Researcher: The target is a MAPEG family protein from Xylariales: MSGFIDLSQNYSFYAAPLAWFLAFVPGIYSKSLGGKNYDIANPRQYTENVQKDQKLDKATKSRILRCEAAASNGQETLGLFIASIIAANYAGVPVETINKLAGVYLGTRVLYNITYIFLQENTSFAPLRSLVWNVGLVSWITLFIKAGNRL

The starting binder is a nanobody, numbered straight along its chain: QVQLQESGGGLVQAGGSLRLSCAASGGFFSNYAIAWFRQAPGKAREFAAGINSFGTITDYEDSVKGRFTISRDNAKNTMYLQMNSLKPEDTAVYYCAADVDLLGFEVPRSDDYEYWGKGTQVTVSS

Predicted starting complex, target first:
């Protein structure tokens, strides 16, 4: 699985499906914890069903809700990240730069998920989650600015 | 659009010193990594020195390390290159360049900078 990454190769379009996957995985984990509360006929009622469930303990409900929030957050930014990759490639931003900034975004999505889902049981980690999110935000904004500066 | 204006070039004897300035306008200077590139006659333009947006990371081409010092004053929107112990091979047109750097992580060595000044001539006589 591991190998050396050659940053002269353009990996940025592969970052798009990986970013989608990182937004998707928390939802899978959420459903594994929520059991029968996920109704395939009414999937959008899942979090309401979890909140009403009298058999789930408070810690499990909280983790489910954080997983769903992490997934929603990932989907909210996904289109802007993908658009930034397309814009940067169109504008001729150097491939190594695109790879590095896309990697920063992907890394922050991994850390965001870990921080929100697993570490924020202790609410003291909320500022860390916000910092990680902002680094990811700045990474795709930088791609747009670099593209605009070159056009 | 960032506009860059170099000053401080001129003729100097070998072993002498010059201080180049790069003044920025029309943009947010504090958001940019700034670098000096130089182009000797008949040669490709090459990186000489650079500083990240925060002023916390500097980088120097090997042949100038120890002799050149880069600094920035974000309040004045100006970058400086102090050039000491100048040699005839330092003779070149020196260009100031800016590249957006919101994260402050590194100084690019490639000449793919987004904005460029017009250059200032530095001539070192033997």
């Amino acid at each position: 699985m591991s190998g050396f990454i050659d940053l002269s190769q353009n990996y940025s379009f592969y970052a798009a499906p990986l970013a989608w996957f990182l937004a998707f995985v928390p939802g899978i984990y959420s459903k594994s914890l929520g059991g029968k509360n996920y109704d395939i006929a009414n999937p959008r009622q899942y979090t309401e069903n979890v909140q009403k469930d009298q058999k789930l303990d408070k810690a499990t409900k909280s983790r489910i809700l954080r997983c769903e929030a992490a997934a929603s957050n990932g989907q909210e930014t996904l289109g802007l990240f993908i658009a930034s990759i397309i814009a940067a490639n169109y504008a001729g931003v150097p491939v190594e730069t695109i790879n590095k900034l896309a990697g920063v975004y992907l890394g922050t999505r991994v850390l965001y998920n870990i921080t929100y889902i697993f570490l924020q049981e202790n609410t003291s980690f909320a500022p860390l989650r916000s910092l990680v999110w902002n680094v990811g935000l700045v990474s795709w904004i930088t791609l747009f600015i670099k593209a605009g500066n070159r056009l | 659009q960032v506009q860059l204006q170099e000053s401080g070039g001129g003729l100097v004897q070998a072993g002498g010193s010059l201080r180049l300035s790069c003044a920025a306008s029309g943009g947010f200077f504090s958001n940019y990594a700034i670098a000096w590139f130089r182009q000797a006659p008949g040669k490709a333009r090459e990186f000489a020195a650079g500083i990240n947006s925060f002023g916390t990371i500097t980088d120097y081409e090997d042949s100038v390390k120890g002799r050149f010092t880069i600094s920035r004053d974000n309040a004045k929107n100006t970058m400086y290159l102090q050039m000491n112990s100048l040699k005839p091979e330092d003779t070149a047109v020196y260009y100031c360049a800016a590249d957006v750097d919101l994260l402050g992580f590194e100084v690019p060595r490639s000449d793919d900078y987004e904005y460029w000044g017009k250059g200032t001539q530095v001539t070192v006589s033997s």

How does it sit?

Modeller: Every structure and binding effect here is computed, and none is measured. The binder mostly uses CDR3 to cover a helical surface. Its V100, L102 and L103 lie against a largely hydrophobic stretch around target V138 and I145. Its D99 and E114 form salt bridges with target K146 and R150, and E106 with target K100. Binder Y115 and CDR1's Y32 hydrogen-bond to target N149, while D112 touches target P94 and R150.

Researcher: Can you tell me whether L102H+L103A improves or worsens binding?

Modeller: It greatly worsens predicted binding. Both CDR3 leucines rest on target V138, and L103 also on S139. With a polar ring and a small methyl group in their places, the binder has no reliable placement. Lost hydrophobic cover is a plausible cause.

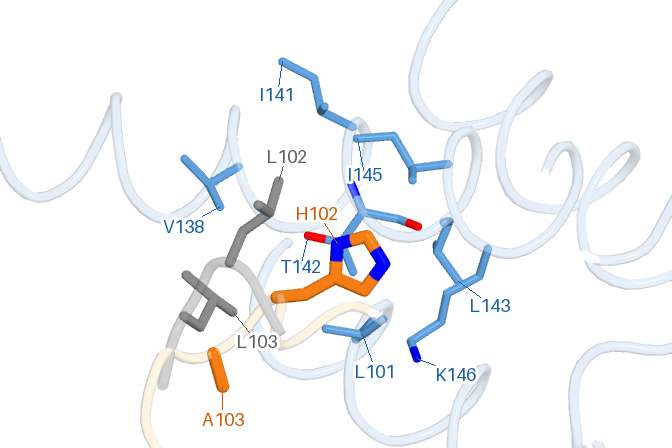
L102H+L103A overlaid on the earlier pose near target V138 and T142, with old side chains gray, new ones orange and target residues blue. Throughout, dashed lines are the polar contacts of just the one model drawn; only those that persist from model to model count as bonds in the text.

Researcher: Can E106D be regarded as beneficial for engaging the target?

Modeller: Yes, it is predicted to help, and it enters the working design. The shorter CDR3 acid gives up a steady salt bridge to target K100, while binder F105 gains contact with target L101. That added packing may outweigh the lost charge pair.

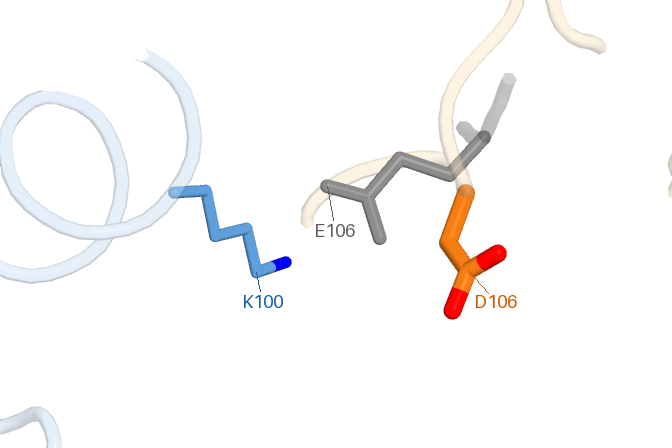
E106D beside target K100.

Researcher: Would you expect L102H+D112L to loosen the binder's hold?

Modeller: Yes, the predicted hold is far looser. In the working design, L102 covers target V138 and T142, and D112 touches target P94 and holds R150 by a salt bridge and a backbone hydrogen bond. The variant has no dependable pose, and either swap could be responsible.

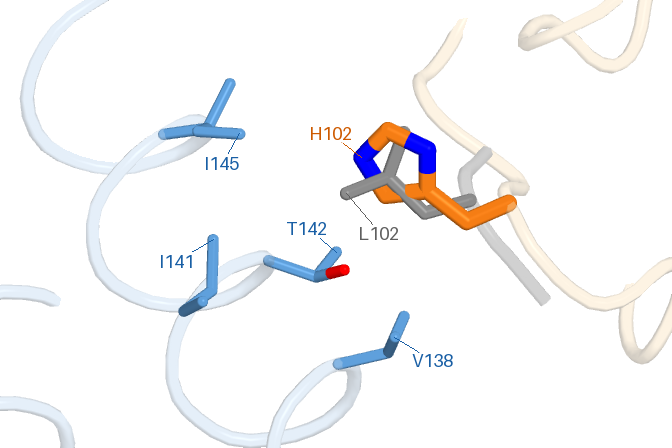
L102H near target V138, I141, T142 and I145.

Researcher: How does L102S+F105P+Y113L alter recognition of the target?

Modeller: Predicted recognition worsens sharply, with no convincing pose. The swaps remove L102 from target V138 and T142, the F105 ring from target L101 and V104, and Y113 from its glancing contact with target R150. Stripping that much nonpolar surface from CDR3 probably hurts.

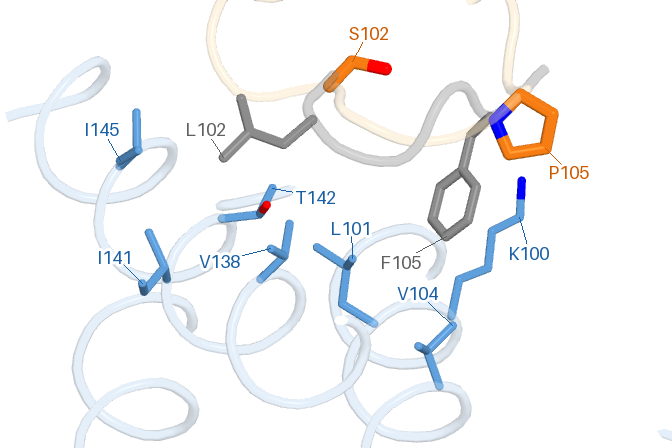
L102S+F105P overlaid on the earlier pose near target L101, V104, V138 and T142.

Researcher: Which direction does binding move with N31Y+V100F?

Modeller: Upward in the prediction, so both swaps join the working design. Binder F100 keeps valine's packing against target I145 and K146 and the backbone hydrogen bond to K146, and its larger ring also reaches T142. Binder L103 gains target V104, although L102 loses T142, F105 loses L101 and D112 loses its salt bridge. CDR1 position 31 makes no steady contact either way, so F100 is the likelier contributor, though it isn't tested alone.

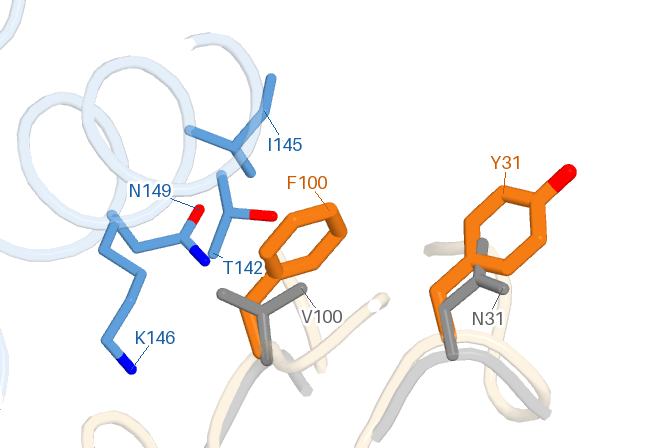
N31Y+V100F with target T142, I145, K146 and N149.

Researcher: What happens to binding when the binder carries Y32H+F100I+L102Q?

Modeller: It is predicted to deteriorate badly, and the pose becomes unreliable. The swaps disturb Y32's hydrogen bond to target N149, F100's fit against target T142, I145 and K146, and L102's contact with target V138. Their separate costs are unknown.

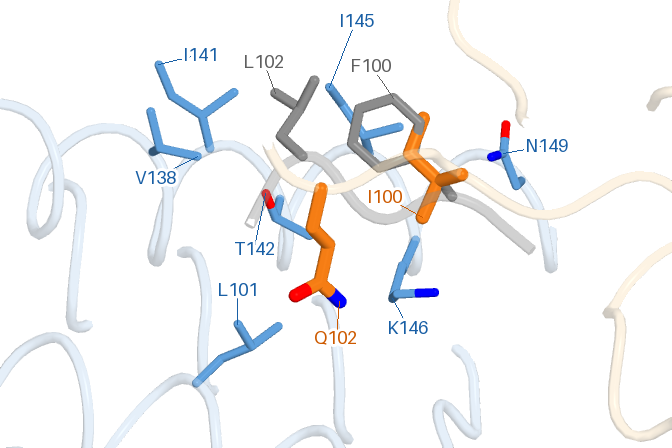
F100I+L102Q near target V138, T142, I145 and K146.

Researcher: Does S30D+D99E improve or worsen binding?

Modeller: It worsens predicted binding. CDR1 position 30 stays clear of the target. At the start of CDR3, E99 keeps both salt bridges to target K146 and R150, and binder E114 even gains one to R150. The contacts don't explain the decline.

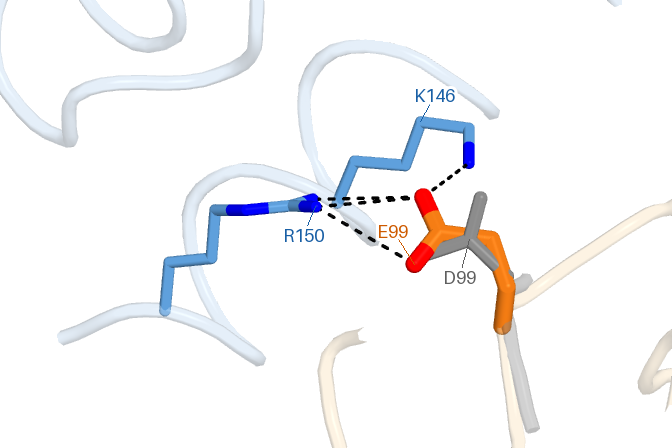
D99E beside target K146 and R150.

Researcher: Can D99E alone be regarded as beneficial?

Modeller: No, it is predicted to be detrimental. Both salt bridges survive, but binder L103 leaves target V104. Glutamate has the same charge and one more methylene, so the extra length may shift how the loop sits.

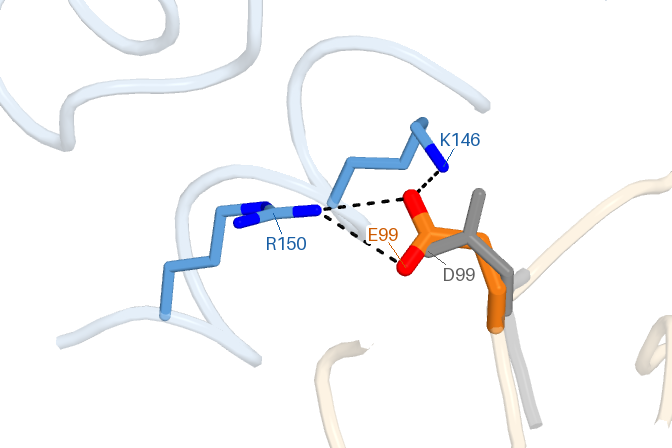
D99E alone, with target K146 and R150.

Researcher: Would you expect S30D alone to loosen the hold?

Modeller: No, the predicted hold is about the same, and the working design keeps S30. Neither side chain steadily touches the target. That points to D99E as the cost in the pair.

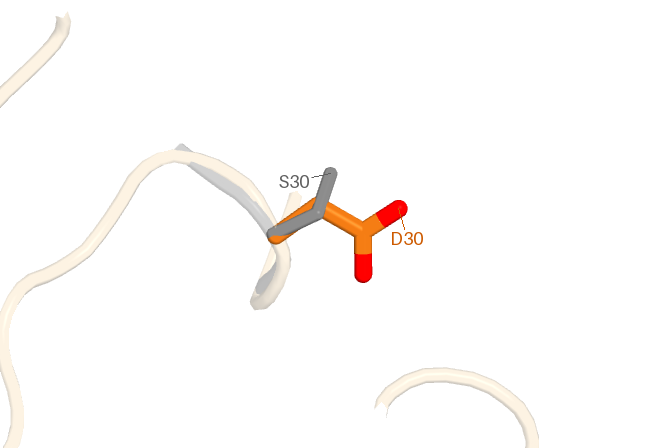
S30D, with no target residue close enough to draw.

Researcher: How does A33D+F100V+E114D alter recognition?

Modeller: Predicted recognition is far worse. Binder V100 falls short of target T142. D114 keeps target N149 and bridges to R150, but loses glutamate's packing and salt bridge with K146. CDR1 position 33 remains out of contact, while binder Y32 loses its bond to N149 and D99 its bridge to R150. The shorter side chains may leave this helix less well covered.

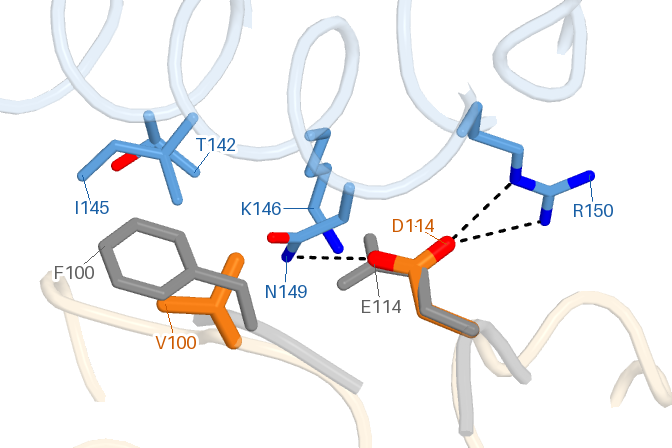
F100V+E114D with target T142, K146, N149 and R150.

Researcher: Which direction does binding move with Y32R+L103I+Y115S?

Modeller: Steeply downward, by prediction. Both tyrosines hydrogen-bond to target N149, and neither replacement makes steady contact. Binder I103 keeps target V138 and S139 but trades V104 for L101, and E114 stops packing against target K146. Losing both tyrosines seems the likeliest cause, and arginine may also be unwelcome near this positive patch.

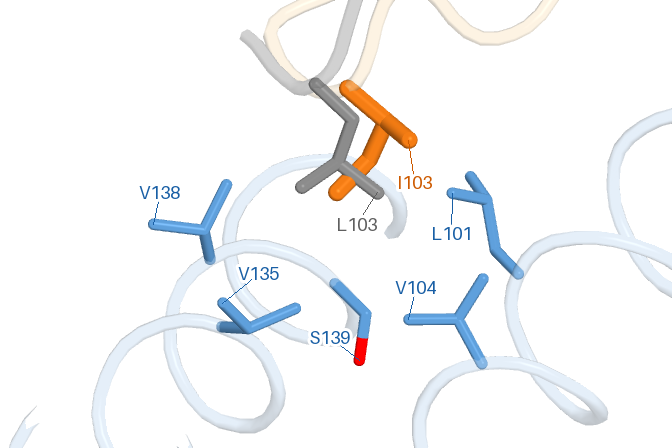
L103I among target L101, V104, V135, V138 and S139.

Researcher: What happens when the binder carries L102P+P108D+S110D?

Modeller: Predicted binding improves, and all three CDR3 swaps enter the working design. P102 touches target V138 and T142, where leucine now reaches only V138, though binder L103 loses target V104. Proline is nonpolar and may steady the loop. Position 108 stays out of contact, and position 110, previously clear, now puts an acid near target E96, which should repel it. No swap can take sole credit.

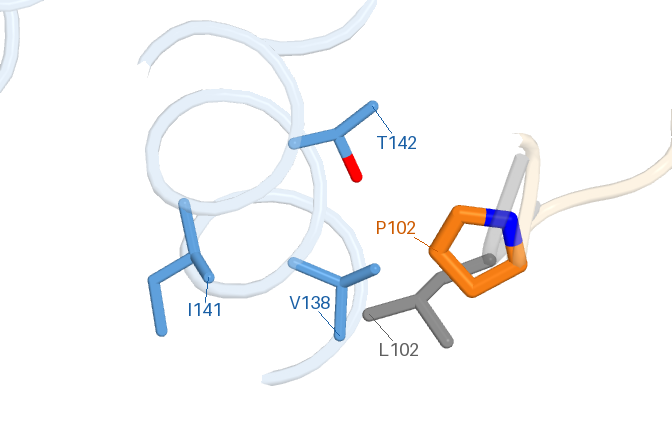
L102P beside target V138, I141 and T142.

Researcher: Can you tell me whether F100Y+L103I+D112S improves or worsens binding?

Modeller: It worsens binding in the model. Y100 and I103 keep their predecessors' contacts. S112 retains the backbone hydrogen bond to target R150 but leaves P94, and binder D99 loses its bridge to R150. Weaker anchoring there may matter, even though binder D110 is no longer near target E96.

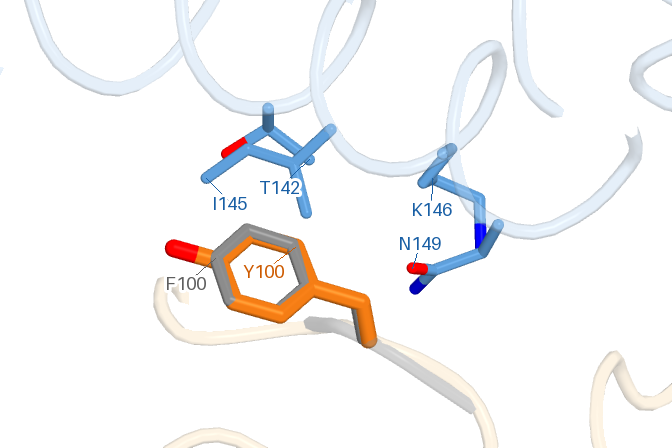
F100Y with target T142, I145, K146 and N149.

Researcher: Can F105L+Y115D be regarded as beneficial?

Modeller: No, the prediction is detrimental. Binder L105 touches target L101 instead of V104, and D115 loses tyrosine's packing and hydrogen bond with target N149. Binder Y32 also lets go of N149, and E114 stops packing against target K146. Those losses plausibly outweigh relief of the D110 repulsion.

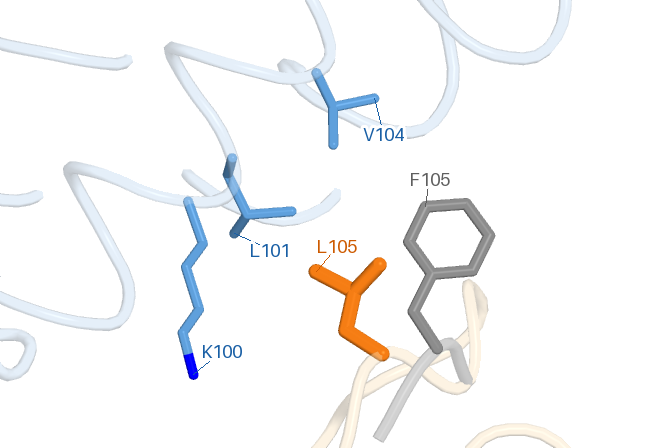
F105L near target K100, L101 and V104.

Researcher: Would you expect Y32R+F100L to loosen the hold?

Modeller: Yes, it is predicted to loosen greatly. Binder L100 keeps phenylalanine's contacts, but R32 drops the bond to target N149. Binder D99 loses its bridge to target R150, E114 its packing against K146, and D106 a bridge to K100 that it makes in the current working design. Extra packing by binder L103 and F105 evidently doesn't compensate.

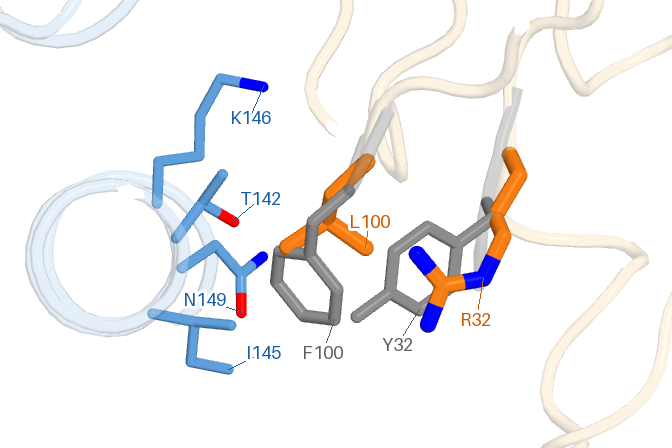
Y32R+F100L with target T142, I145, K146 and N149.

Researcher: How does P102T+E114N alter recognition?

Modeller: Modelled recognition is far worse. Binder T102 keeps target V138 and hydrogen-bonds to T142 instead of packing against it. Neutral N114 still holds target N149 but loses K146 and R150, salt bridge included. Binder L103 regains target V104, while Y32 loses N149. The missing charge is a reasonable suspect, though threonine may contribute.

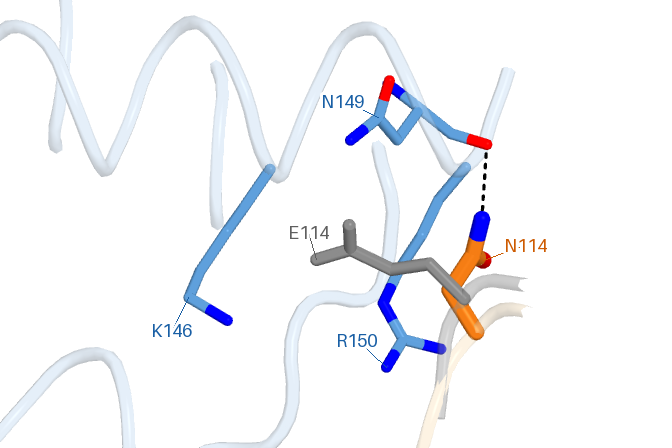
E114N beside target K146, N149 and R150.

Researcher: Which design comes out best overall?

Modeller: The one carrying N31Y+V100F+L102P+E106D+P108D+S110D, which has a confident modelled interface and far better predicted binding than the start: QVQLQESGGGLVQAGGSLRLSCAASGGFFSYYAIAWFRQAPGKAREFAAGINSFGTITDYEDSVKGRFTISRDNAKNTMYLQMNSLKPEDTAVYYCAADFDPLGFDVDRDDDYEYWGKGTQVTVSS

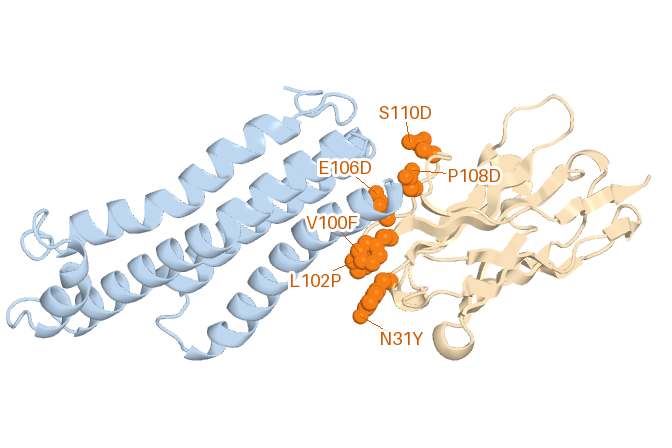
The final complex, with the target pale blue, the binder pale orange and side chains that differ from the start as orange spheres.

Researcher: What does this target want from a binder?

Modeller: The predictions favor nonpolar CDR3 side chains along the target's helices: F100 over T142, I145 and K146, P102 over V138 and T142, L103 at V138 and S139, and F105 at V104. They favor acids facing the positive residues, with length mattering too: binder D99 and E114 at target K146 and R150, D112 near R150, and D106 toward K100. They also favor keeping binder Y32 and Y115 as partners for target N149.

The clearest swap to avoid is D99E. Polar residues at binder position 102, replacements for either of those tyrosines, and shortening or neutralising E114 also accompany weaker predicted binding, though always alongside other swaps.